Antibody Mutations Against a Helix-Hairpin-Helix Domain Protein: Questions and Results

The target is a helix-hairpin-helix domain-containing protein from Bacillota, and the binder is an antibody Fv.

Target sequence: MTPPDESGPAAGAQGEPAEETAPPAPGDQAVEEEAASFRLDPNTASYEELQTLPGIGPVLAARIIEYRETMGKFRTIDDLLAVKGIGEKTLAKIRPYLVIKE

Starting design, heavy-chain and light-chain variable domains: VH: QVQLLQSGAELVRPGASVTLSCKASGYDFTFHATHWVKQTPVRGLDWIGAFQVISDITASNQKVKGRAILTADKSSSTAYMELRSLTSEDSAVYYCTRQAFNGLLDVWGTGTTVTVSS VL: DVLMTQTPLSLPVSLGGQASISCRSSQSLLDSNGETKLEWYLQKPGQSPKLLIYKVSNRFSGVPDRFSGSGSGTDFTLKISRVETEDLGVYYCFQRLDGKRTFGGGTKLEIK

The two are predicted to dock like this:
């Protein structure tokens, strides 16, 4: 498969990290800071990272990747509307988790 | 293992059409775009285009627009390229290649030689 | 169109020696994300092309460390230390800035 540092999982690499600790005890401030620290750039996010977005499963994640790699990078978050299956409703859900980096 | 197996050599006359096939195995064909690349001794490698099964989107080099038709059959995991209105300039080896999720062309087919002869 | 110019066209080298291949683009390949999608491919005699280097300097899986890529902007170099017979073939640089795709013209590596 592809190299692990820039691609989806290698063939046969299906390990989820086992262990999850108890969730942190967030306040409103901590929740916003945590969300900001997890924001994804749709131009560089991996297949697995894209699937962490609400409403984005394997099919939509693949479509985002195929679009950006074939048609050119997203210039604004709204450009994601060009991806088949991403409408206004889906975009509104994922927008807080996205950033277009320079 | 991940493989792309291409159809055998083609000998065709000018003005005709030819369809080349590229059978994928060892991965989920619908999730990865298939690209086509032309190779001649003079110009080396030239990108032709790509077809995305998951989105049903085609991108192609402007030089072949309208003459190169890219399609796929999900049930047989096979990509196709039809070249129409062939001239001697189309004599080349044609490769299919897989786009990984990071955009790399990481697996290449075996190549198909097309000879356009009068 | 982004033009990719490789030099030299033919590069004779001694076994165990070093090879250096230049690739120049007609415009900067640095994208707005700070990435440079410049790749190197090797086509050995009678084989399909294979990916060697991506993002200027990253070796693809299975590529020996005697291959190294460098450069920025418009000027890029592939170096091969301790050349072996299995390294013979034609090397192509390749760019894919913003969905545009261009190969260089190729450099044939051969034994003196």
């Amino acid at each position: 498969m592809t190299p692990p540092d820039e691609s989806g999982p290698a063939a046969g690499a299906q390990g989820e990290p086992a262990e999850e600790t108890a969730p942190p005890a967030p306040g409103d401030q901590a929740v916003e800071e945590e969300a900001a620290s997890f924001r994804l750039d749709p131009n560089t996010a991996s297949y697995e990272e894209l699937q962490t977005l609400p409403g984005i499963g394997p099919v939509l994640a693949a479509r985002i990747i195929e679009y950006r790699e074939t048609m050119g990078k997203f210039r604004t978050i709204d450009d994601l509307l060009a991806v088949k299956g991403i409408g206004e409703k889906t975009l509104a859900k994922i927008r807080p988790y996205l950033v277009i980096k320079e | 293992q991940v493989q792309l197996l291409q159809s055998g050599a083609e000998l065709v006359r000018p003005g005709a059409s030819v369809t080349l096939s590229c059978k994928a195995s060892g991965y989920d064909f619908t999730f990865h775009a298939t690209h086509w690349v032309k190779q001649t001794p003079v110009r080396g490698l030239d990108w032709i285009g790509a077809f995305q099964v998951i989105s049903d989107i085609t991108a192609s080099n402007q030089k072949v627009k309208g003459r190169a038709i890219l399609t796929a059959d999900k049930s047989s995991s096979t990509a196709y390229m039809e070249l129409r209105s062939l001239t001697s300039e189309d004599s080349a080896v044609y490769y299919c290649t897989r786009q990984a999720f990071n955009g790399l062309l990481d697996v290449w087919g075996t190549g198909t030689t097309v000879t356009v002869s009068s | 169109d982004v033009l990719m110019t490789q030099t030299p066209l033919s590069l004779p080298v001694s076994l165990g020696g070093q090879a250096s291949i230049s690739c120049r683009s007609s415009q900067s390949l640095l994208d707005s994300n700070g990435e440079t999608k410049l790749e190197w491919y090797l086509q050995k005699p009678g084989q399909s092309p294979k990916l060697l280097i991506y993002k200027v300097s990253n070796r693809f899986s299975g590529v020996p460390d005697r291959f190294s890529g460098s450069g920025s902007g418009t000027d890029f170099t592939l170096k091969i230390s301790r050349v072996e017979t299995e390294d013979l073939g034609v090397y192509y640089c390749f760019q894919r800035l913003d969905g545009k795709r261009t190969f260089g013209g190729g450099t044939k590596l051969e034994i003196k």

All structures here are computed, and the effect of each mutation is inferred from how favorably a structure-prediction model rates the interface, not from any measurement. Residues are numbered sequentially along each chain shown.

Trial 1. The starting design is the first reference. In CDR-H1, one of the heavy-chain binding loops, the mutation is heavy-chain Phe31Ile. Can a branched aliphatic side chain stand in for the aromatic ring?
Result: The variant is a much poorer predicted binder, and the reference is kept. In the reference, heavy-chain Phe31 packs against the target's Tyr47, Pro58, Val59 and Ala62. With Ile31 the model no longer places the antibody confidently, so no new contacts can be read. Ile is also hydrophobic, so the loss probably reflects the missing flat ring.

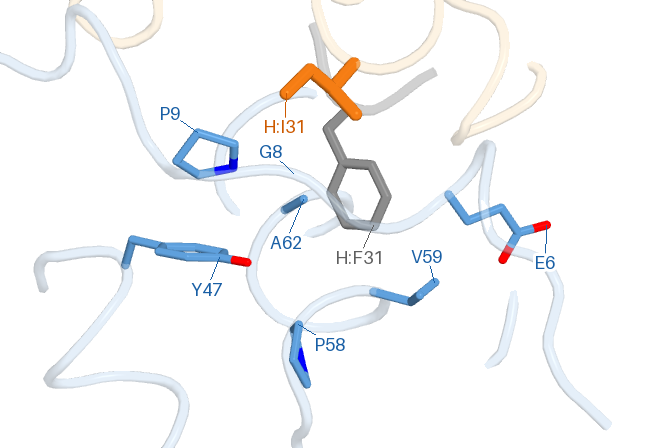
Heavy-chain Phe31Ile, with the old side chain in gray, the new one in orange and target residues including Tyr47, Pro58, Val59 and Ala62 in blue. Dashes in these pictures mark polar contacts in a single prediction; a bond that most other predictions lack is treated as absent in the text.

Trial 2. Against the same reference, three mutations are made together: heavy-chain Gln99Glu + heavy-chain Asn102Tyr + light-chain Arg101Leu. The first two are in CDR-H3, the third in CDR-L3. How does the set fare?
Result: It is predicted to be strongly deleterious, and the reference stays. Heavy-chain Gln99 had hydrogen-bonded to the target's Glu66 and packed on Glu69, Asn102 had packed on Thr2, and light-chain Arg101 had hydrogen-bonded to the backbone of Glu69. The variant has no reliable pose. Glu99 would bring a negative charge towards two target acids, a likely source of repulsion, but the three effects cannot be separated.

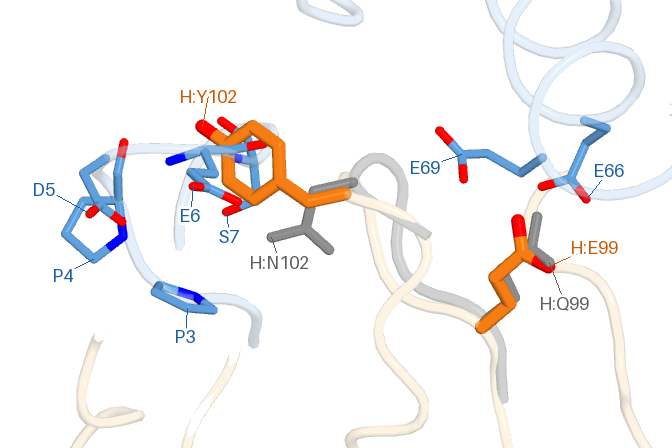
Heavy-chain Asn102Tyr and Gln99Glu, laid onto the earlier design's pose, with target residues including Glu66 and Glu69.

Trial 3. The next set is heavy-chain Ile54Val + heavy-chain Asn102Tyr + light-chain Asn33Glu, in CDR-H2, CDR-H3 and CDR-L1. Is this combination tolerated?
Result: No; it is a much poorer predicted binder, and the reference is unchanged. Heavy-chain Ile54 had packed on the target's Val59, Ala62, Arg63 and Glu66, while its backbone hydrogen-bonded to Arg63. Asn102 had touched Thr2, and light-chain Asn33 had only loose contacts, among them Asp41 and Lys73. The variant's placement is uncertain. Val is slightly smaller than Ile and may fill the helix surface less well, though either partner could be responsible.

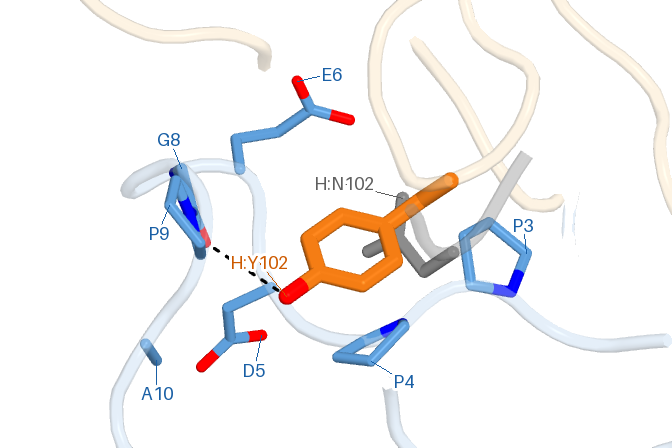
Heavy-chain Asn102Tyr, with target residues including Pro3, Pro4, Asp5 and Glu6.

Trial 4. Three heavy-chain mutations now fall in CDR-H1 and CDR-H2: heavy-chain Phe31Leu + Ile54Val + Ser55Asp. What happens when they are combined?
Result: The set is predicted to be highly deleterious, so the reference holds. Two of the altered residues, Phe31 and Ile54, had supplied much of the hydrophobic packing on the target's Val59 and Ala62. Ser55 had sat loosely near Arg63 and Lys84. No trustworthy pose shows where the new side chains go. Reduced hydrophobic packing is a plausible cause, but the trial does not isolate it or judge Asp55 alone.

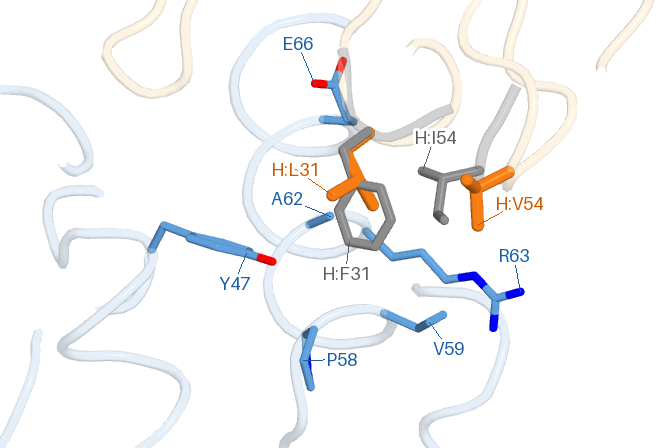
Heavy-chain Phe31Leu and Ile54Val, laid onto the earlier design's pose, with target residues Tyr47, Pro58, Val59, Ala62, Arg63 and Glu66.

Trial 5. Larger side chains replace three small heavy-chain residues: heavy-chain Ala59Asn + Ala100Met + Gly103Gln, the first in CDR-H2 and the others in CDR-H3. Is there room for them?
Result: Apparently not as a set: it is a far poorer predicted binder, and the reference remains. Ala59 had been only loosely near the target's Thr70 and Met71, Gly103 near Glu69, and Ala100 had no steady target contact. The model gives no dependable arrangement for the variant. Crowding from the added bulk is possible, but which position suffers is unknown.

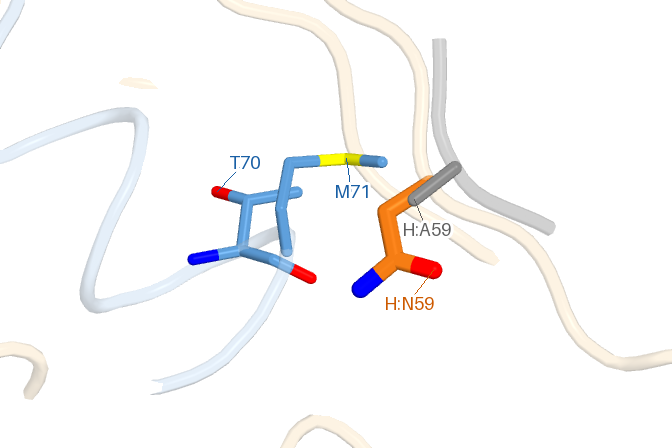
Heavy-chain Ala59Asn, laid onto the earlier design's pose, with target residues Thr70 and Met71.

Trial 6. The mutations are heavy-chain Ser55Thr + light-chain Phe60Lys + light-chain Gly99Asp, in CDR-H2, CDR-L2 and CDR-L3. Do they help or hurt?
Result: They hurt, with a large predicted loss; the reference is retained. Yet new contacts appear as the pose shifts. Heavy-chain Thr55 packs on the target's Arg63, light-chain Asp99 on Met71, and light-chain Asp31 on Lys73. Light-chain Ser32 loses its hydrogen bond to Lys73, and position 60 has no steady contact before or after. These contacts do not explain so large a drop.

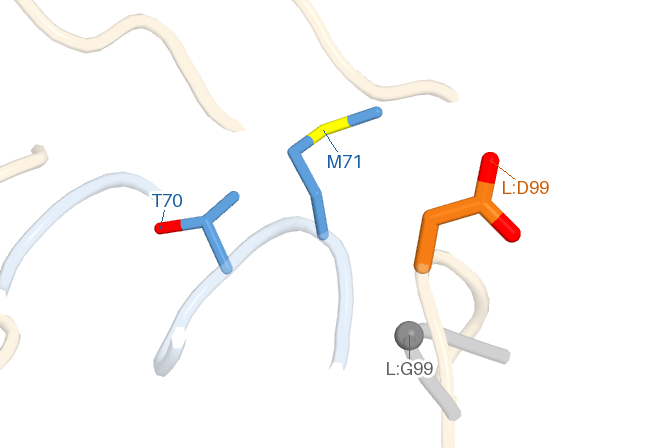
Light-chain Gly99Asp, with the old binder laid onto the new pose and target residues Thr70 and Met71.

Trial 7. A single CDR-L3 mutation, light-chain Asp98Gly, removes an acidic side chain. Does the reference need it?
Result: The mutation is predicted to be neutral, and the reference is not replaced. Asp98 had been only loosely near the target's Gly72 and Lys73, and Gly98 stays near Gly72. The pose shifts: heavy-chain Gln52 loses its hydrogen bonds to Thr70 and to the backbone of Glu66, while heavy-chain Ile57 gains packing on Tyr67. With so little direct contact at position 98, a small effect is unsurprising.

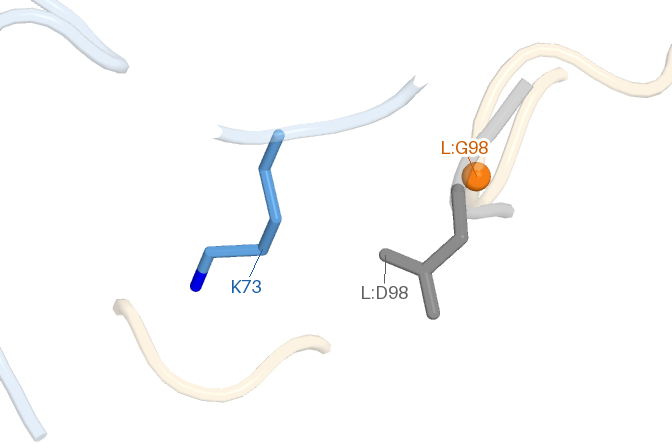
Light-chain Asp98Gly, with target residue Lys73.

Trial 8. In CDR-L1, the mutation is light-chain Ser32Gly. What does losing this hydroxyl cost?
Result: Essentially nothing: the variant is about as good a predicted binder as the reference, which is kept. Ser32 had hydrogen-bonded to the target's Lys73, and Gly32 has no side chain to do so. In the shifted pose, heavy-chain Gln99 gains a hydrogen bond to Thr70, and light-chain Arg101 gains one to the backbone of Thr70. These new polar contacts may offset the lost one.

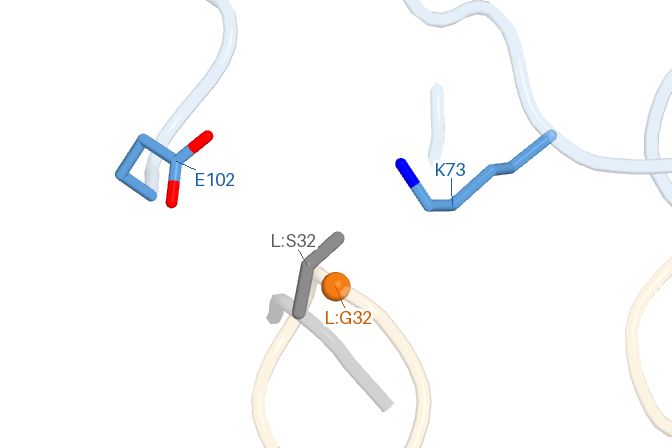
Light-chain Ser32Gly, with target residues Lys73 and Glu102.

Trial 9. Now the single mutation is light-chain Gly99Glu in CDR-L3. Can this position carry a long acidic side chain?
Result: It can, with no clear gain or loss; the mutation is predicted to be neutral, and the reference stands. Gly99 had only loose contact with the target's Thr70 and Gly72, whereas Glu99 packs on Met71. Elsewhere, heavy-chain Gln99 gains a hydrogen bond to Thr70, but heavy-chain Phe31 loses packing on Val59 and light-chain Ser32 loses its bond to Lys73. Light-chain Lys37 also comes near Lys73, an unfavorable pairing of like charges. Gains and losses may roughly cancel.

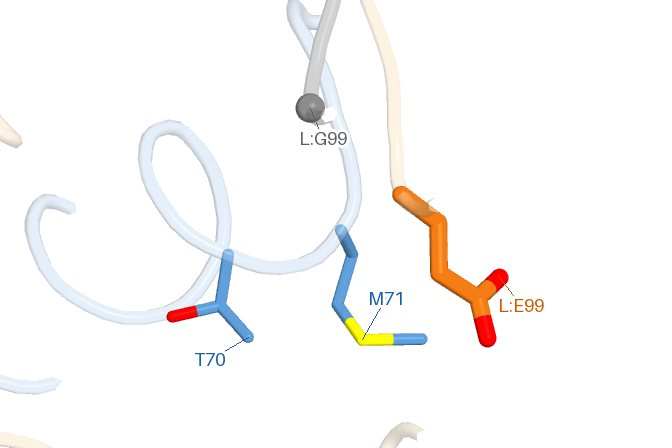
Light-chain Gly99Glu, with target residues Thr70 and Met71.

Trial 10. Three heavy-chain loops change at once: heavy-chain Phe31Leu + Gln52Asp + Gln99Glu. How does the interface respond?
Result: Poorly. The variant is a much poorer predicted binder, and the reference is unchanged. Gln52 had packed on the target's Glu66 and Thr70, with hydrogen bonds to Thr70 and the backbone of Glu66. Gln99 had bonded to Glu66 and packed on Glu69, and Phe31 had covered the hydrophobic patch around Val59. The new pose is too uncertain to interpret. Two added acids facing acidic target residues would likely repel them, though the Phe31 change is mixed in.

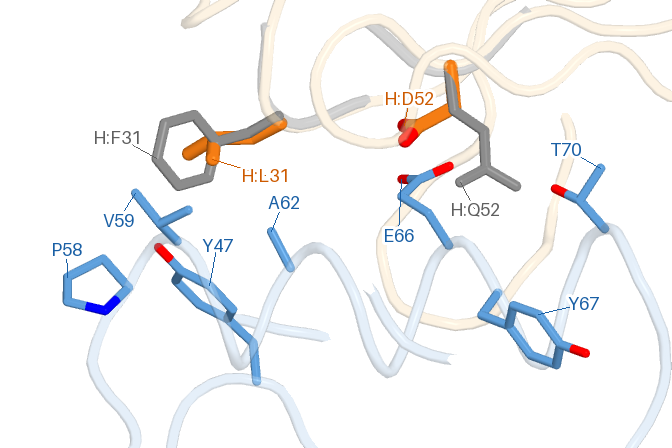
Heavy-chain Phe31Leu and Gln52Asp, laid onto the earlier design's pose, with target residues including Tyr47, Val59, Glu66 and Thr70.

Trial 11. CDR-H2 is trimmed at three places: heavy-chain Val53Ala + Ile54Val + Ile57Gly. Does the loop still do its job?
Result: The prediction says no, by a wide margin, and the reference stays. Val53 had no steady target contact, but Ile54 had packed on the target's Val59, Ala62, Arg63 and Glu66, and Ile57 on Met71. The variant cannot be positioned confidently. Loss of hydrophobic surface is the likeliest reason, without showing which residue matters most.

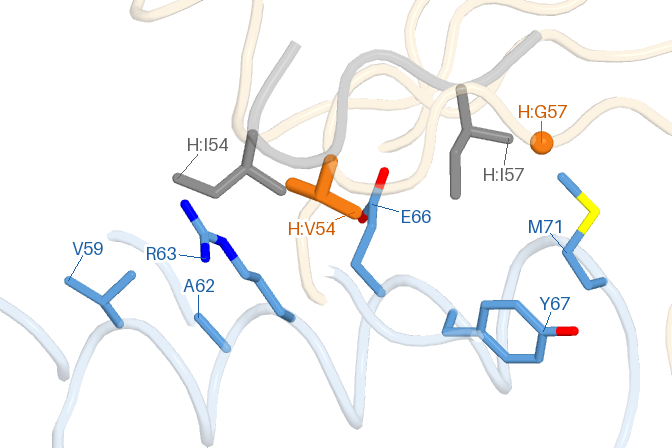
Heavy-chain Ile54Val and Ile57Gly, with target residues Val59, Ala62, Arg63, Glu66, Tyr67 and Met71.

Trial 12. The set is heavy-chain Ala59Leu + light-chain Ser32Ala + light-chain Glu35Ser, spanning CDR-H2 and CDR-L1. Is it accepted?
Result: It is predicted to be severely deleterious; the reference is retained. Ala59 had been loosely near the target's Thr70 and Met71, Ser32 had bonded to Lys73, and Glu35 had sat near Thr44. No confident new contacts are available. Since Ser32Gly alone was neutral, losing the serine hydroxyl is unlikely to be the whole cause. Bulk at position 59 or loss of Glu35 may contribute.

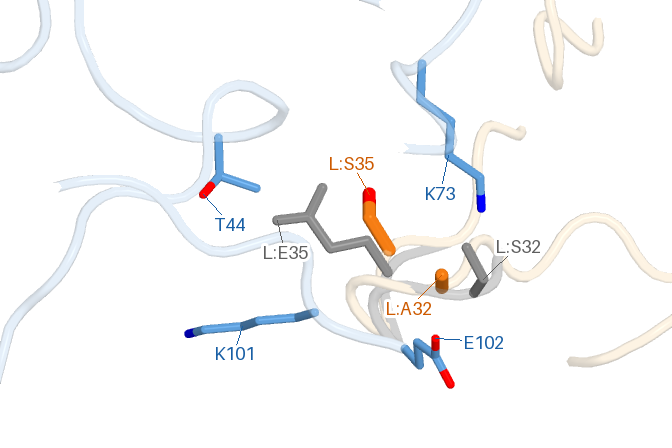
Light-chain Ser32Ala and Glu35Ser, with target residues Thr44, Lys73, Lys101 and Glu102.

Trial 13. The mutations are heavy-chain Gln52Leu + heavy-chain Ser55Glu + light-chain Asn33Gln, two in CDR-H2 and one in CDR-L1. What does this mixture of greasy, acidic and polar side chains do?
Result: It is a better predicted binder and becomes the new reference. Leu52 gives up the hydrogen bonds of Gln52 but still packs on the target's Glu66 and Thr70. Glu55 packs on Arg63 and Val83, its side chain bonds to the backbone of Lys84, and its own backbone bonds to Glu66. Gln33 hydrogen-bonds to Asp41, Asn43, Lys73 and the backbone of Lys101. Light-chain Asp31 also gains a salt bridge with Lys73. The acid at 55 probably suits its basic surroundings, but credit belongs to the set.

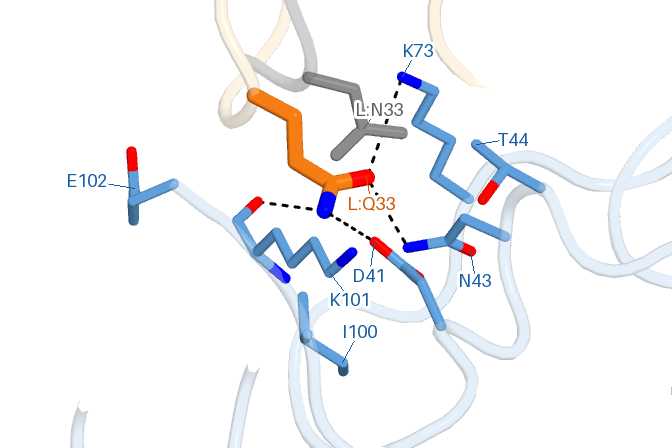
Light-chain Asn33Gln, with target residues including Asp41, Asn43, Lys73 and Lys101.

Trial 14. Starting from that reference, the mutation is heavy-chain Phe101Trp in CDR-H3. Does a larger aromatic side chain suit the site?
Result: Yes, the mutation is predicted to be beneficial, and the variant becomes the reference. Phe101 had packed on the target's Tyr47 and Ile65; Trp101 keeps both and adds Gly8. Light-chain Arg96 gains a hydrogen bond to the backbone of Glu69, while light-chain Gln33 loses its bond to Lys73. The larger aromatic surface probably accounts for some of the gain.

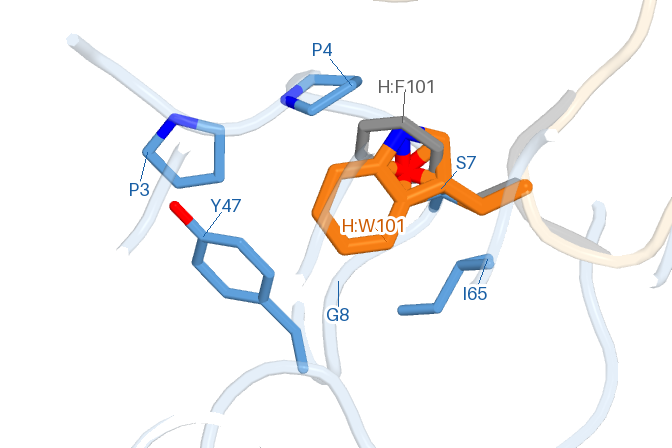
Heavy-chain Phe101Trp, with the old binder laid onto the new pose and target residues including Gly8, Tyr47 and Ile65.

Trial 15. Next door in CDR-H3, the mutation is heavy-chain Ala100Asn. Does a small polar side chain change anything?
Result: The variant is a better predicted binder and is carried forward as the reference. Ala100 had no steady target contact, and Asn100 comes only loosely near the target's Glu66. The light-chain Gln33 hydrogen bond to Lys73 returns. These modest changes do not clearly explain the improvement.

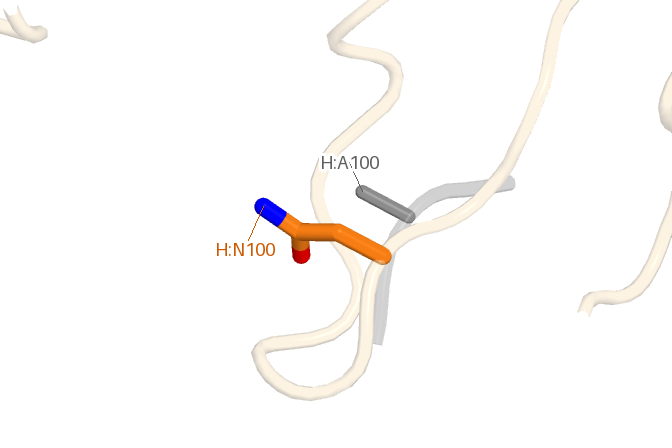
Heavy-chain Ala100Asn, with no target residue close enough to be drawn.

Trial 16. The mutation is light-chain Gln33Asn, which restores the starting residue at this CDR-L1 position while keeping every other accepted change. Is the longer Gln still useful?
Result: It appears so: Asn33 makes a poorer predicted binder, and the reference is kept. Gln33 had reached the target's Asp41, Asn43, Lys73 and the backbone of Lys101; Asn33 keeps only the hydrogen bond to Lys73. Light-chain Ser32 regains its own bond to Lys73, but light-chain Asp31 loses its salt bridge there. The shorter side chain probably cannot sustain the wider polar network.

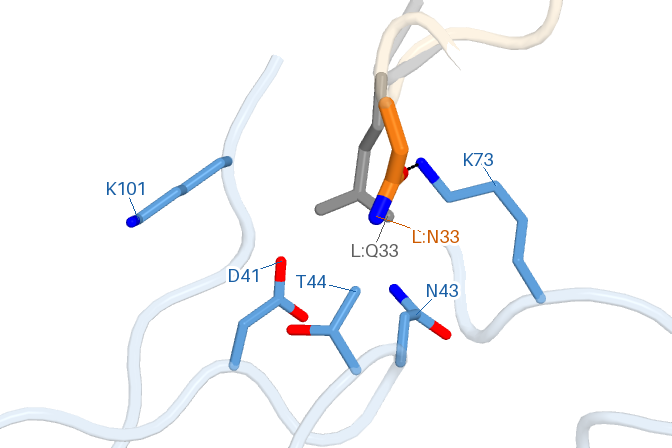
Light-chain Gln33Asn, with the old binder laid onto the new pose and target residues Asp41, Asn43, Thr44, Lys73 and Lys101.

The overall best is the design from trial 15, a much better predicted binder than the starting design. It carries heavy-chain Gln52Leu + Ser55Glu + Ala100Asn + Phe101Trp and light-chain Asn33Gln.

Final design, heavy-chain and light-chain variable domains: VH: QVQLLQSGAELVRPGASVTLSCKASGYDFTFHATHWVKQTPVRGLDWIGAFLVIEDITASNQKVKGRAILTADKSSSTAYMELRSLTSEDSAVYYCTRQNWNGLLDVWGTGTTVTVSS VL: DVLMTQTPLSLPVSLGGQASISCRSSQSLLDSQGETKLEWYLQKPGQSPKLLIYKVSNRFSGVPDRFSGSGSGTDFTLKISRVETEDLGVYYCFQRLDGKRTFGGGTKLEIK

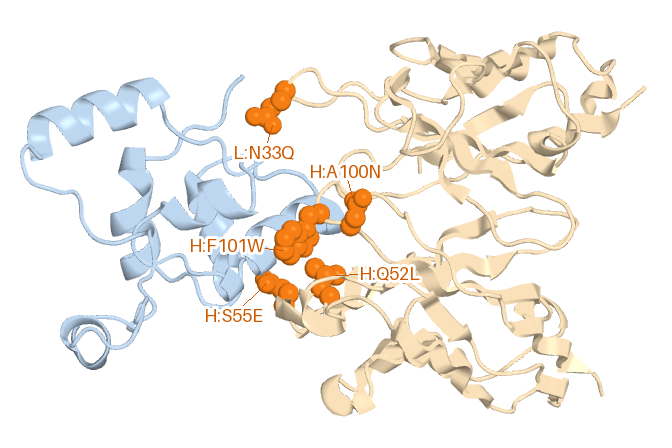
The whole final complex, with the target in pale blue, the binder in pale orange and the side chains that differ from the start as orange spheres.

What this target wants from a binder

The predictions favor a hydrophobic heavy-chain core against the target's helices. An aromatic residue is favored at heavy-chain 31, near Tyr47 and Ala62: Ile fails alone, and Leu fails in both sets that include it. Trp is favored over Phe at 101, beside Tyr47 and Ile65. Ile54 is best kept, since every set with Val there fails, though never in isolation. Ile57 packs on Tyr67 and Met71, and its removal was tested only alongside other changes.

Around this core, charge should complement the target. Near Glu66 and Glu69, the predictions favor neutral Gln at heavy-chain 99 and Leu at 52; sets adding acids there fare badly. Light-chain Arg96 and Lys37 form modelled salt bridges with Glu69. Acids suit the basic edge: heavy-chain Glu55 near Arg63 and Lys84, and light-chain Asp31 and Glu35 beside Lys73. The case for Glu55 comes from a combined trial, and Asp and Thr at that position appeared only in failing sets.

At light-chain 33, a long, neutral polar side chain is favored, with Gln outperforming Asn in a direct comparison. Asn100 also helps in the predictions, for reasons the contacts leave unclear. Light-chain 32, 98 and 99 tolerated single changes in the starting design, so they look less critical. Bulk at heavy-chain 59 is best approached with caution: both sets that enlarged it failed, but neither isolates it.